# Designing a minibinder against an archaeal PIG-L family deacetylase

A tyrosine sits on a strand of this target, offering its ring for packing and its neighboring backbone for hydrogen bonds. The protein is a PIG-L family deacetylase from a Candidatus Woesearchaeota archaeon, possibly just one domain of it. All structures and outcomes here are computed, not measured.

Target: MILVLVAHPDDEILGCGGTIAKYAQDGEEVISIIFSDGDPVHKSKDFTIKRRKESIAAGKKLGISDTVFLGLPDKPFIPLLKDKHILKRINNILNKLAPKVIFTHMPDDPHPMHANISKLVNELTKDRDIEVYTFAITSPLKVKQRDMPRLYIDISDTFDEKKAALKEFKSQEFWLMYYKNITFMMNKIAGLKSHHKYAEVFYKW

Starting binder, 78 residues: MEYEIDAVLRDEDGKELDREKLIVSADENRVTFRLPVKGQPPLIIRIAVLFAKSDRIVLEFPDPKGEVLFLHISPRRV

Modelled complex:
Amino acid sequence: MILVLVAHPDDEILGCGGTIAKYAQDGEEVISIIFSDGDPVHKSKDFTIKRRKESIAAGKKLGISDTVFLGLPDKPFIPLLKDKHILKRINNILNKLAPKVIFTHMPDDPHPMHANISKLVNELTKDRDIEVYTFAITSPLKVKQRDMPRLYIDISDTFDEKKAALKEFKSQEFWLMYYKNITFMMNKIAGLKSHHKYAEVFYKW
Amino acid sequence: MEYEIDAVLRDEDGKELDREKLIVSADENRVTFRLPVKGQPPLIIRIAVLFAKSDRIVLEFPDPKGEVLFLHISPRRV
């Protein structure tokens, strides 16, 4: 089974939506875990509920088996590695699900919550027989190019599912318009480099 | 269960440099590719078995001389 660990609703689709759909169509179980409540300005509980419903609807279009919401405050400087409750909860999930592959944020992501989740995943998996692959979705800050190796997964046959899933996030339409256009351009470029129409690029943790 | 994998090594221009067939057990979590590099020890790359049995997967990596190489992985059913 595949486990996807991300900060915000939509990160799972932006980072690996085509890959999720590809392996779900092949009968692989895919579960996503979303850490934050998705409400950075404490707008309302209704806003968090709306974002969760959007993530569930998007996940269904891709064939995600289940989505788990941890409900952490959407703040950039949450010290995840010092939170004994989160460490225990993620360890219990890893023990129960025994994933073979994890997808998560890159450790050099300029968004602090993304980087902290990446570091948490590495810490909790370093002594496990689990392969951890990372993706990049943030572009408005410093972007470090990861060194090799890079994994290209052909998503040409599932790119339309990725696009359709992103349309489910209506509460994020302004910000998502910016990030999705960059993501689609990157999918096209990665496709060209790997001799495909579209690809998603991952970096081994 | 076992899978046969074609691994084709190419340069940046798409020129085929080498080709190898590997047998991978579905019970393993990782597959290891040992890639010959002229005049150097083999480059060792490990990936999840899930990707190694998937169609149209590509690994991009540097050789020790700084050139960029591409390993094209395609599964075959025996």

That tyrosine is target Y152. Each trial makes several substitutions in the parent, the best binder so far, and is compared with it.

## The strand beside target Y152

What do N29V, S54L, E60W and H72L do to the starting binder? It ranks far worse, with no reliable pose. In the parent, loop residues N29 and S54 hydrogen-bond to target D129 and Y23, while strand residue E60 forms a salt bridge with target R150. The hydrophobic replacements cannot reproduce those bonds.

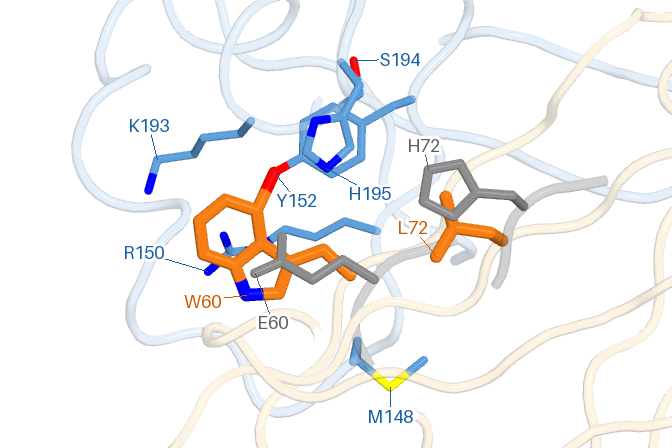
E60W and H72L near target R150, Y152 and H195, with old side chains gray, new ones orange and target residues blue. These views use one predicted model apiece and draw its polar contacts as dashes; the text counts only contacts that most of the models share.

How about A48T, F51Y, V58I and E60Q? This variant scores far below the parent, and its placement is uncertain. Binder V58 pairs its backbone with target Y152, which isoleucine could also do. Lost charge at 60, or a hydroxyl among the hydrophobic neighbors of 51, may matter more.

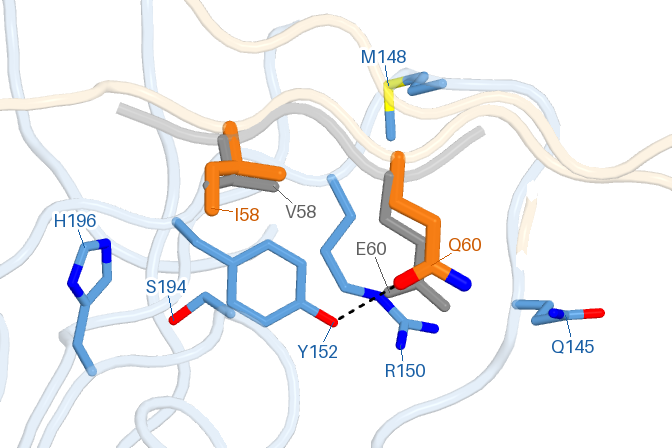
E60Q and V58I beside target R150, Y152 and S194.

## The hydrophobic patch around target V101

Where do I47K, F51I, R56K and F61A lead? They are predicted to be very harmful, leaving no dependable complex. The parent's helix residue F51 packs against target Y23, V101, F103, Y133, L151 and I153. A shorter, branched isoleucine may fit there poorly, while alanine at 61 removes a ring that rests on target P149.

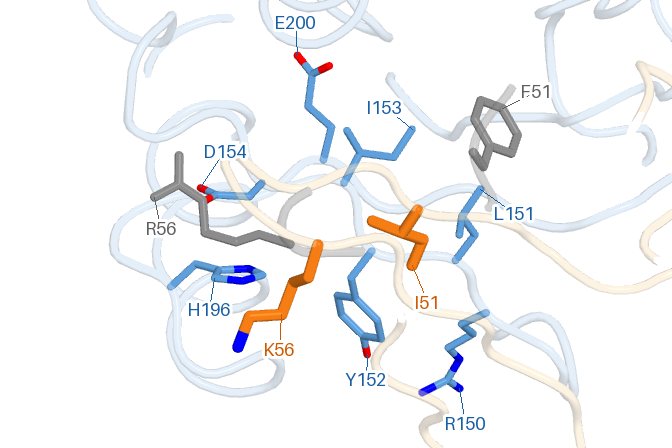
F51I and R56K, laid onto the parent's pose, near target L151, I153 and D154.

And R30F, R34E, F51M and R56G? The variant ranks better and becomes the parent. On a binder strand, F30 trades salt bridges with target D129 and E131 for packing along target K100 and D129 through E131, while binder R46 picks up the bridge to D129. Flexible M51 keeps much of the hydrophobic patch. Loop residue G56 gives up arginine's salt bridges but pairs its backbone with target D154. Binder E34 makes no lasting contact, and no single substitution can claim the gain.

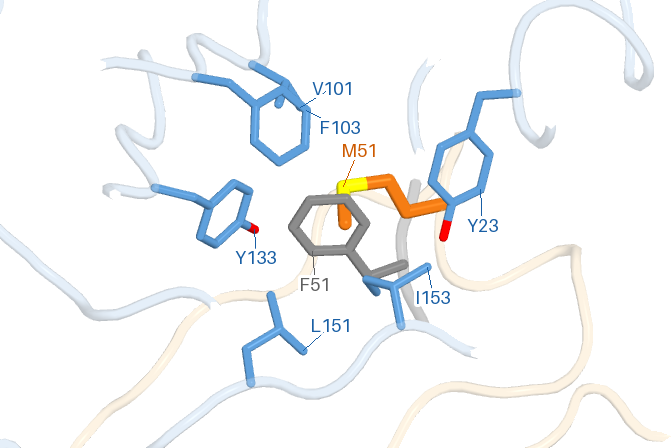
F51M among target Y23, V101, F103 and Y133.

What follows from R46T, L50V, M51Y and V58L? The design underperforms badly in silico and has no trustworthy pose. Threonine cannot replace binder R46's salt bridges, and valine has less reach than helix residue L50, which packs on target I2, E28 and V101.

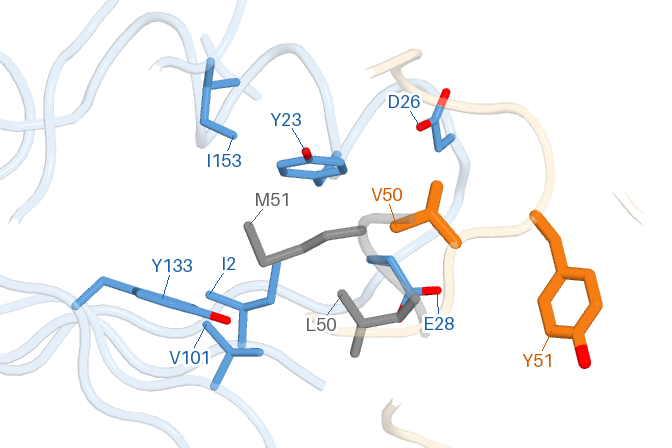
M51Y and L50V, laid onto the parent's pose, near target I2, Y23 and V101.

What happens with L43E, A48R, L50F and F70R? They are expected to hurt greatly, and the binder's position is unresolved. In the parent, strand residue L43 lies against target M148 and P149, and F70 against target Y152 and K193. Charged replacements plausibly suit that packing poorly.

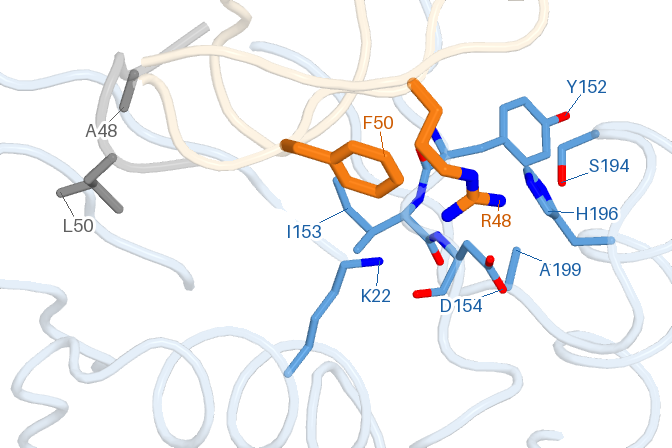
L50F and A48R, laid onto the parent's pose, with target K22, Y152 and D154 drawn.

## The stretch from target M148 to D154

How do G14Y, G56I, V58Y and L59I fare? They rank far worse, without a credible pose. Binder G56 and V58 both hydrogen-bond to the target's backbone in the parent. Bulkier side chains could crowd this close approach, especially branched isoleucine in place of glycine.

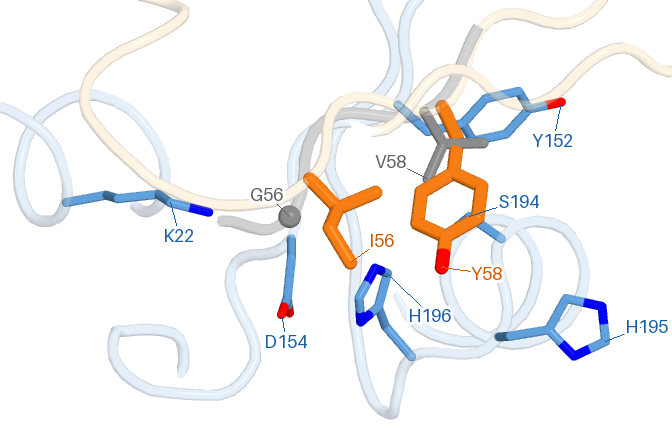
V58Y and G56I near target Y152, D154 and S194.

What comes of I45G, A48L, G56K and L59Q? The result scores far below the parent, with no clear docking arrangement. Binder strand residues I45 and L59 had covered target P149 and L151. Glycine and polar glutamine would offer these nonpolar partners less.

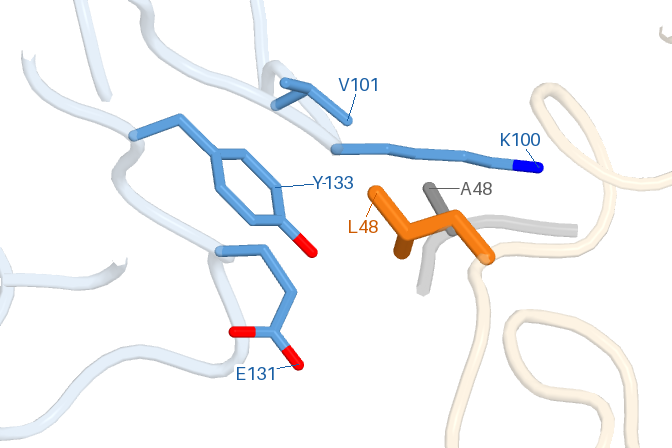
A48L near target V101, E131 and Y133.

What about F30M, L43R, G56A and L59M? Together they are predicted to do severe harm. Binder M30 keeps only target E131 from the ring's contacts, R43 leaves target M148 and P149, and A56 loses the backbone bond to target D154. Binder M59 still packs on target L151, so the trouble may lie elsewhere.

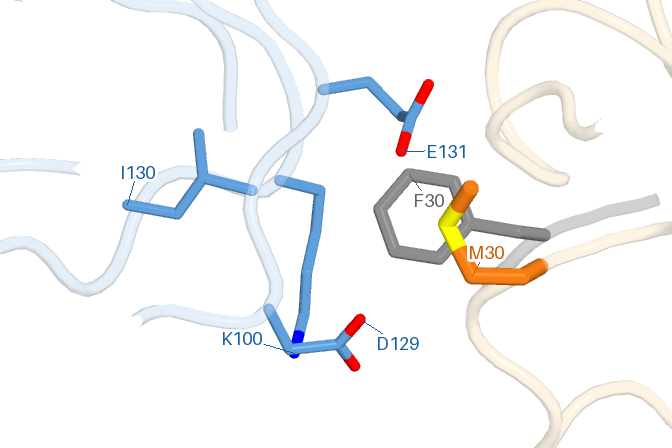
F30M beside target K100, D129, I130 and E131.

How does the binder respond to L43I, M51G, L59N and E60R? It ranks far worse and finds no convincing pose. Glycine removes the side chain that covers target V101, and arginine at 60 would face target R150 with a like charge.

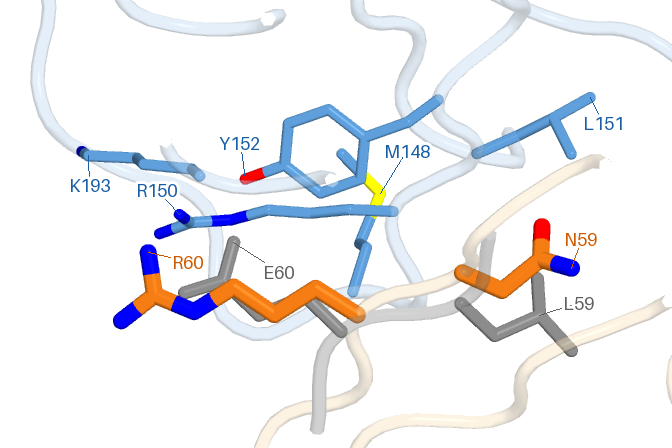
E60R and L59N near target R150, L151 and Y152.

What is the effect of L35Q, G56N, E60Q and F61Y? The variant heavily underperforms in silico. Binder Q60 retains hydrogen bonds to target R150 and Y152 but lacks the salt bridge, and N56 no longer holds target D154. Binder Y61 gains packing on target P149 as Q35 loses it, which apparently cannot offset the rest.

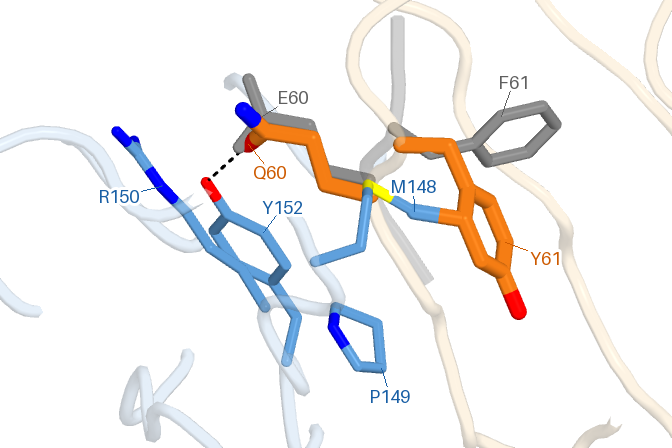
E60Q and F61Y beside target M148, P149, R150 and Y152.

## Target Y23 and the neighboring strands

Where do A52V, S54Q, P64A and V68T land? They score above the parent and are carried forward. Binder S54 had hydrogen-bonded to target D26; the longer Q54 keeps that bond and also packs on target Y23 and D26. The other substituted positions make no persistent contact, so Q54 is the likeliest contributor, though effects on the binder's fold remain possible.

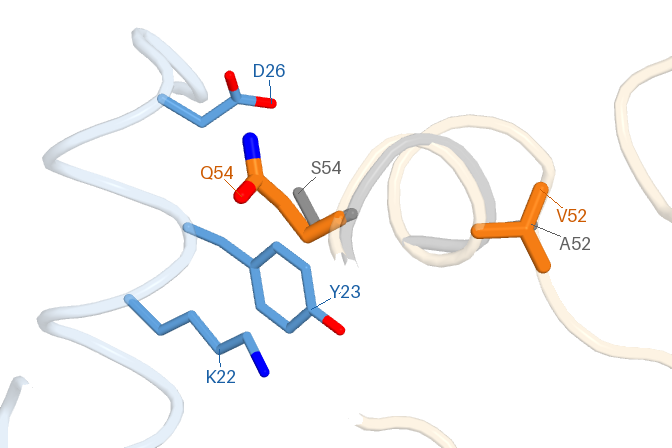
S54Q and A52V near target K22, Y23 and D26.

What do N29F, I44W, I47W and E60Y bring? They are expected to hurt badly, and no pose is well supported. The parent's I44 bonds through its backbone to target K204, and I47 packs on target L151. Large rings may crowd this strand, while tyrosine at 60 forfeits the charge.

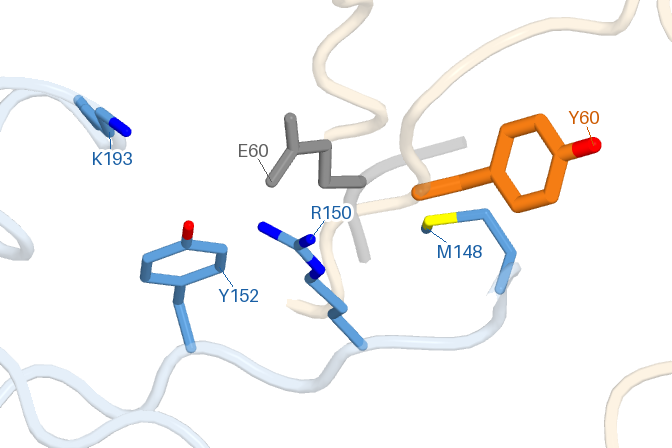
E60Y near target M148, R150 and Y152.

How do D13K, I47L, V49K and H72A compare? They are predicted to be harmless but no real improvement, so the parent stays. Binder L47 keeps target L151 and adds Y133, consistent with a similarly sized hydrophobic replacement. The other positions have little or no target contact before or after.

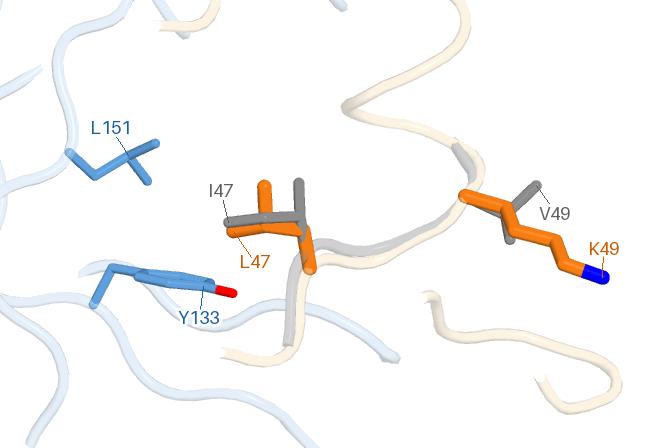
I47L and V49K, with target Y133 and L151.

And F30M, I47V, D55N and E60D? This set ranks worse. Binder M30 loses target K100, and the smaller V47 loses target L151. Binder D60 preserves the salt bridge with target R150, and loop residue N55 gains a hydrogen bond to target D26, so reduced packing is the more plausible cause.

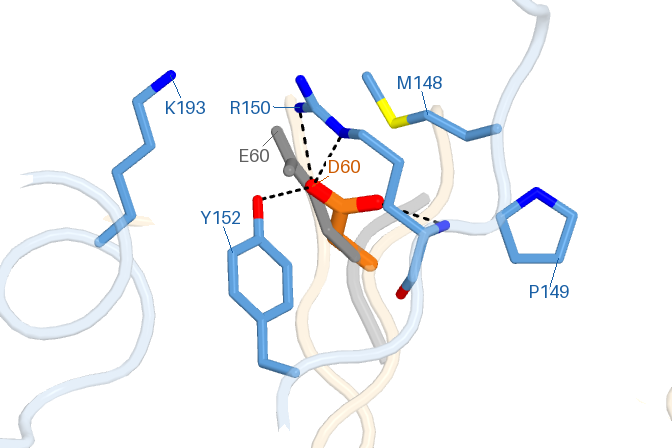
E60D beside target M148, R150 and Y152.

## The rim at target E28 and K100

What results from E12A, F30M, L50H and H72G? The design scores far below the parent. Binder H50 hydrogen-bonds to target E28 but abandons I2 and V101, while M30 loses target K100 and D129. A polar bond seems a poor exchange for that coverage.

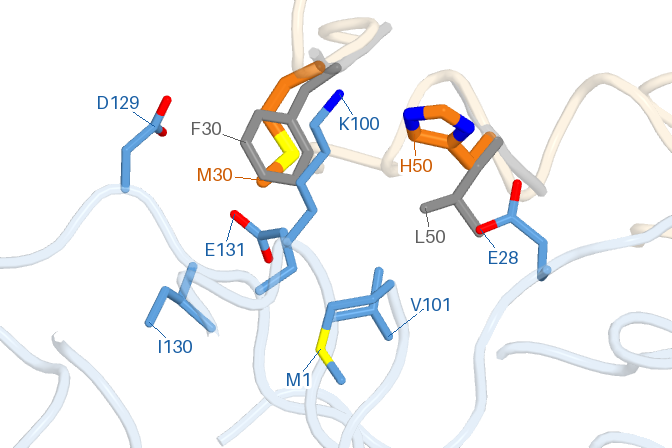
L50H and F30M near target E28, K100, V101 and E131.

How do E12L, F30H, L50K and L59A turn out? They underperform by a wide margin in silico. Binder H30 hydrogen-bonds to target D129 and E131, and K50 forms a salt bridge with target E28. However, packing on target I130 and I2 disappears, and A59 only grazes target L151, again suggesting that new polar bonds do not repay lost packing.

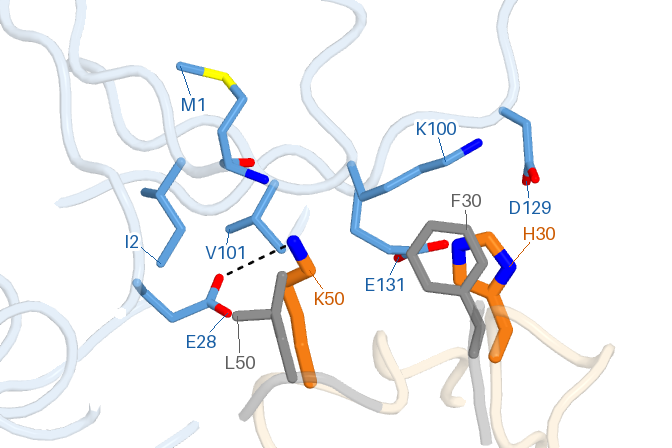
L50K and F30H near target I2, E28, D129 and E131.

## What this target wants

The best design carries R30F, R34E, F51M, R56G, A52V, S54Q, P64A and V68T. It ranks far better than the start, with a confidently predicted interface.

Final binder: MEYEIDAVLRDEDGKELDREKLIVSADENFVTFELPVKGQPPLIIRIAVLMVKQDGIVLEFPDAKGETLFLHISPRRV

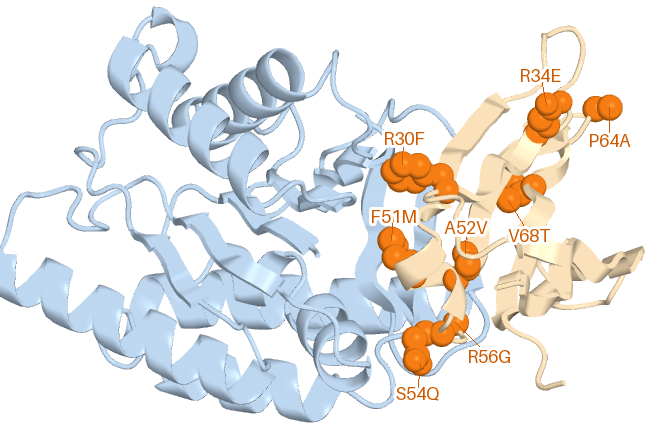
The final complex, with the target pale blue, the binder pale orange and side chains that differ from the start as orange spheres.

Because substitutions always come in groups, each preference is an inference. The predictions favor a binder strand paired with target R150 and Y152, with compact valine at 58, an acidic side chain at 60 and glycine at 56 beside target D154. They favor hydrophobic binder residues at 50 and 51 over the target V101 patch, at 47 and 59 against target L151, and at 35, 43 and 45 around target P149.

At the margins, they favor binder F30 lying along target D129 to E131, R46 pairing with those acids, and Q54 reaching target Y23 and D26. The changes to avoid are shrinking the hydrophobic side chains or making them polar, removing the negative charge at 60, and crowding the paired backbones with bulky residues.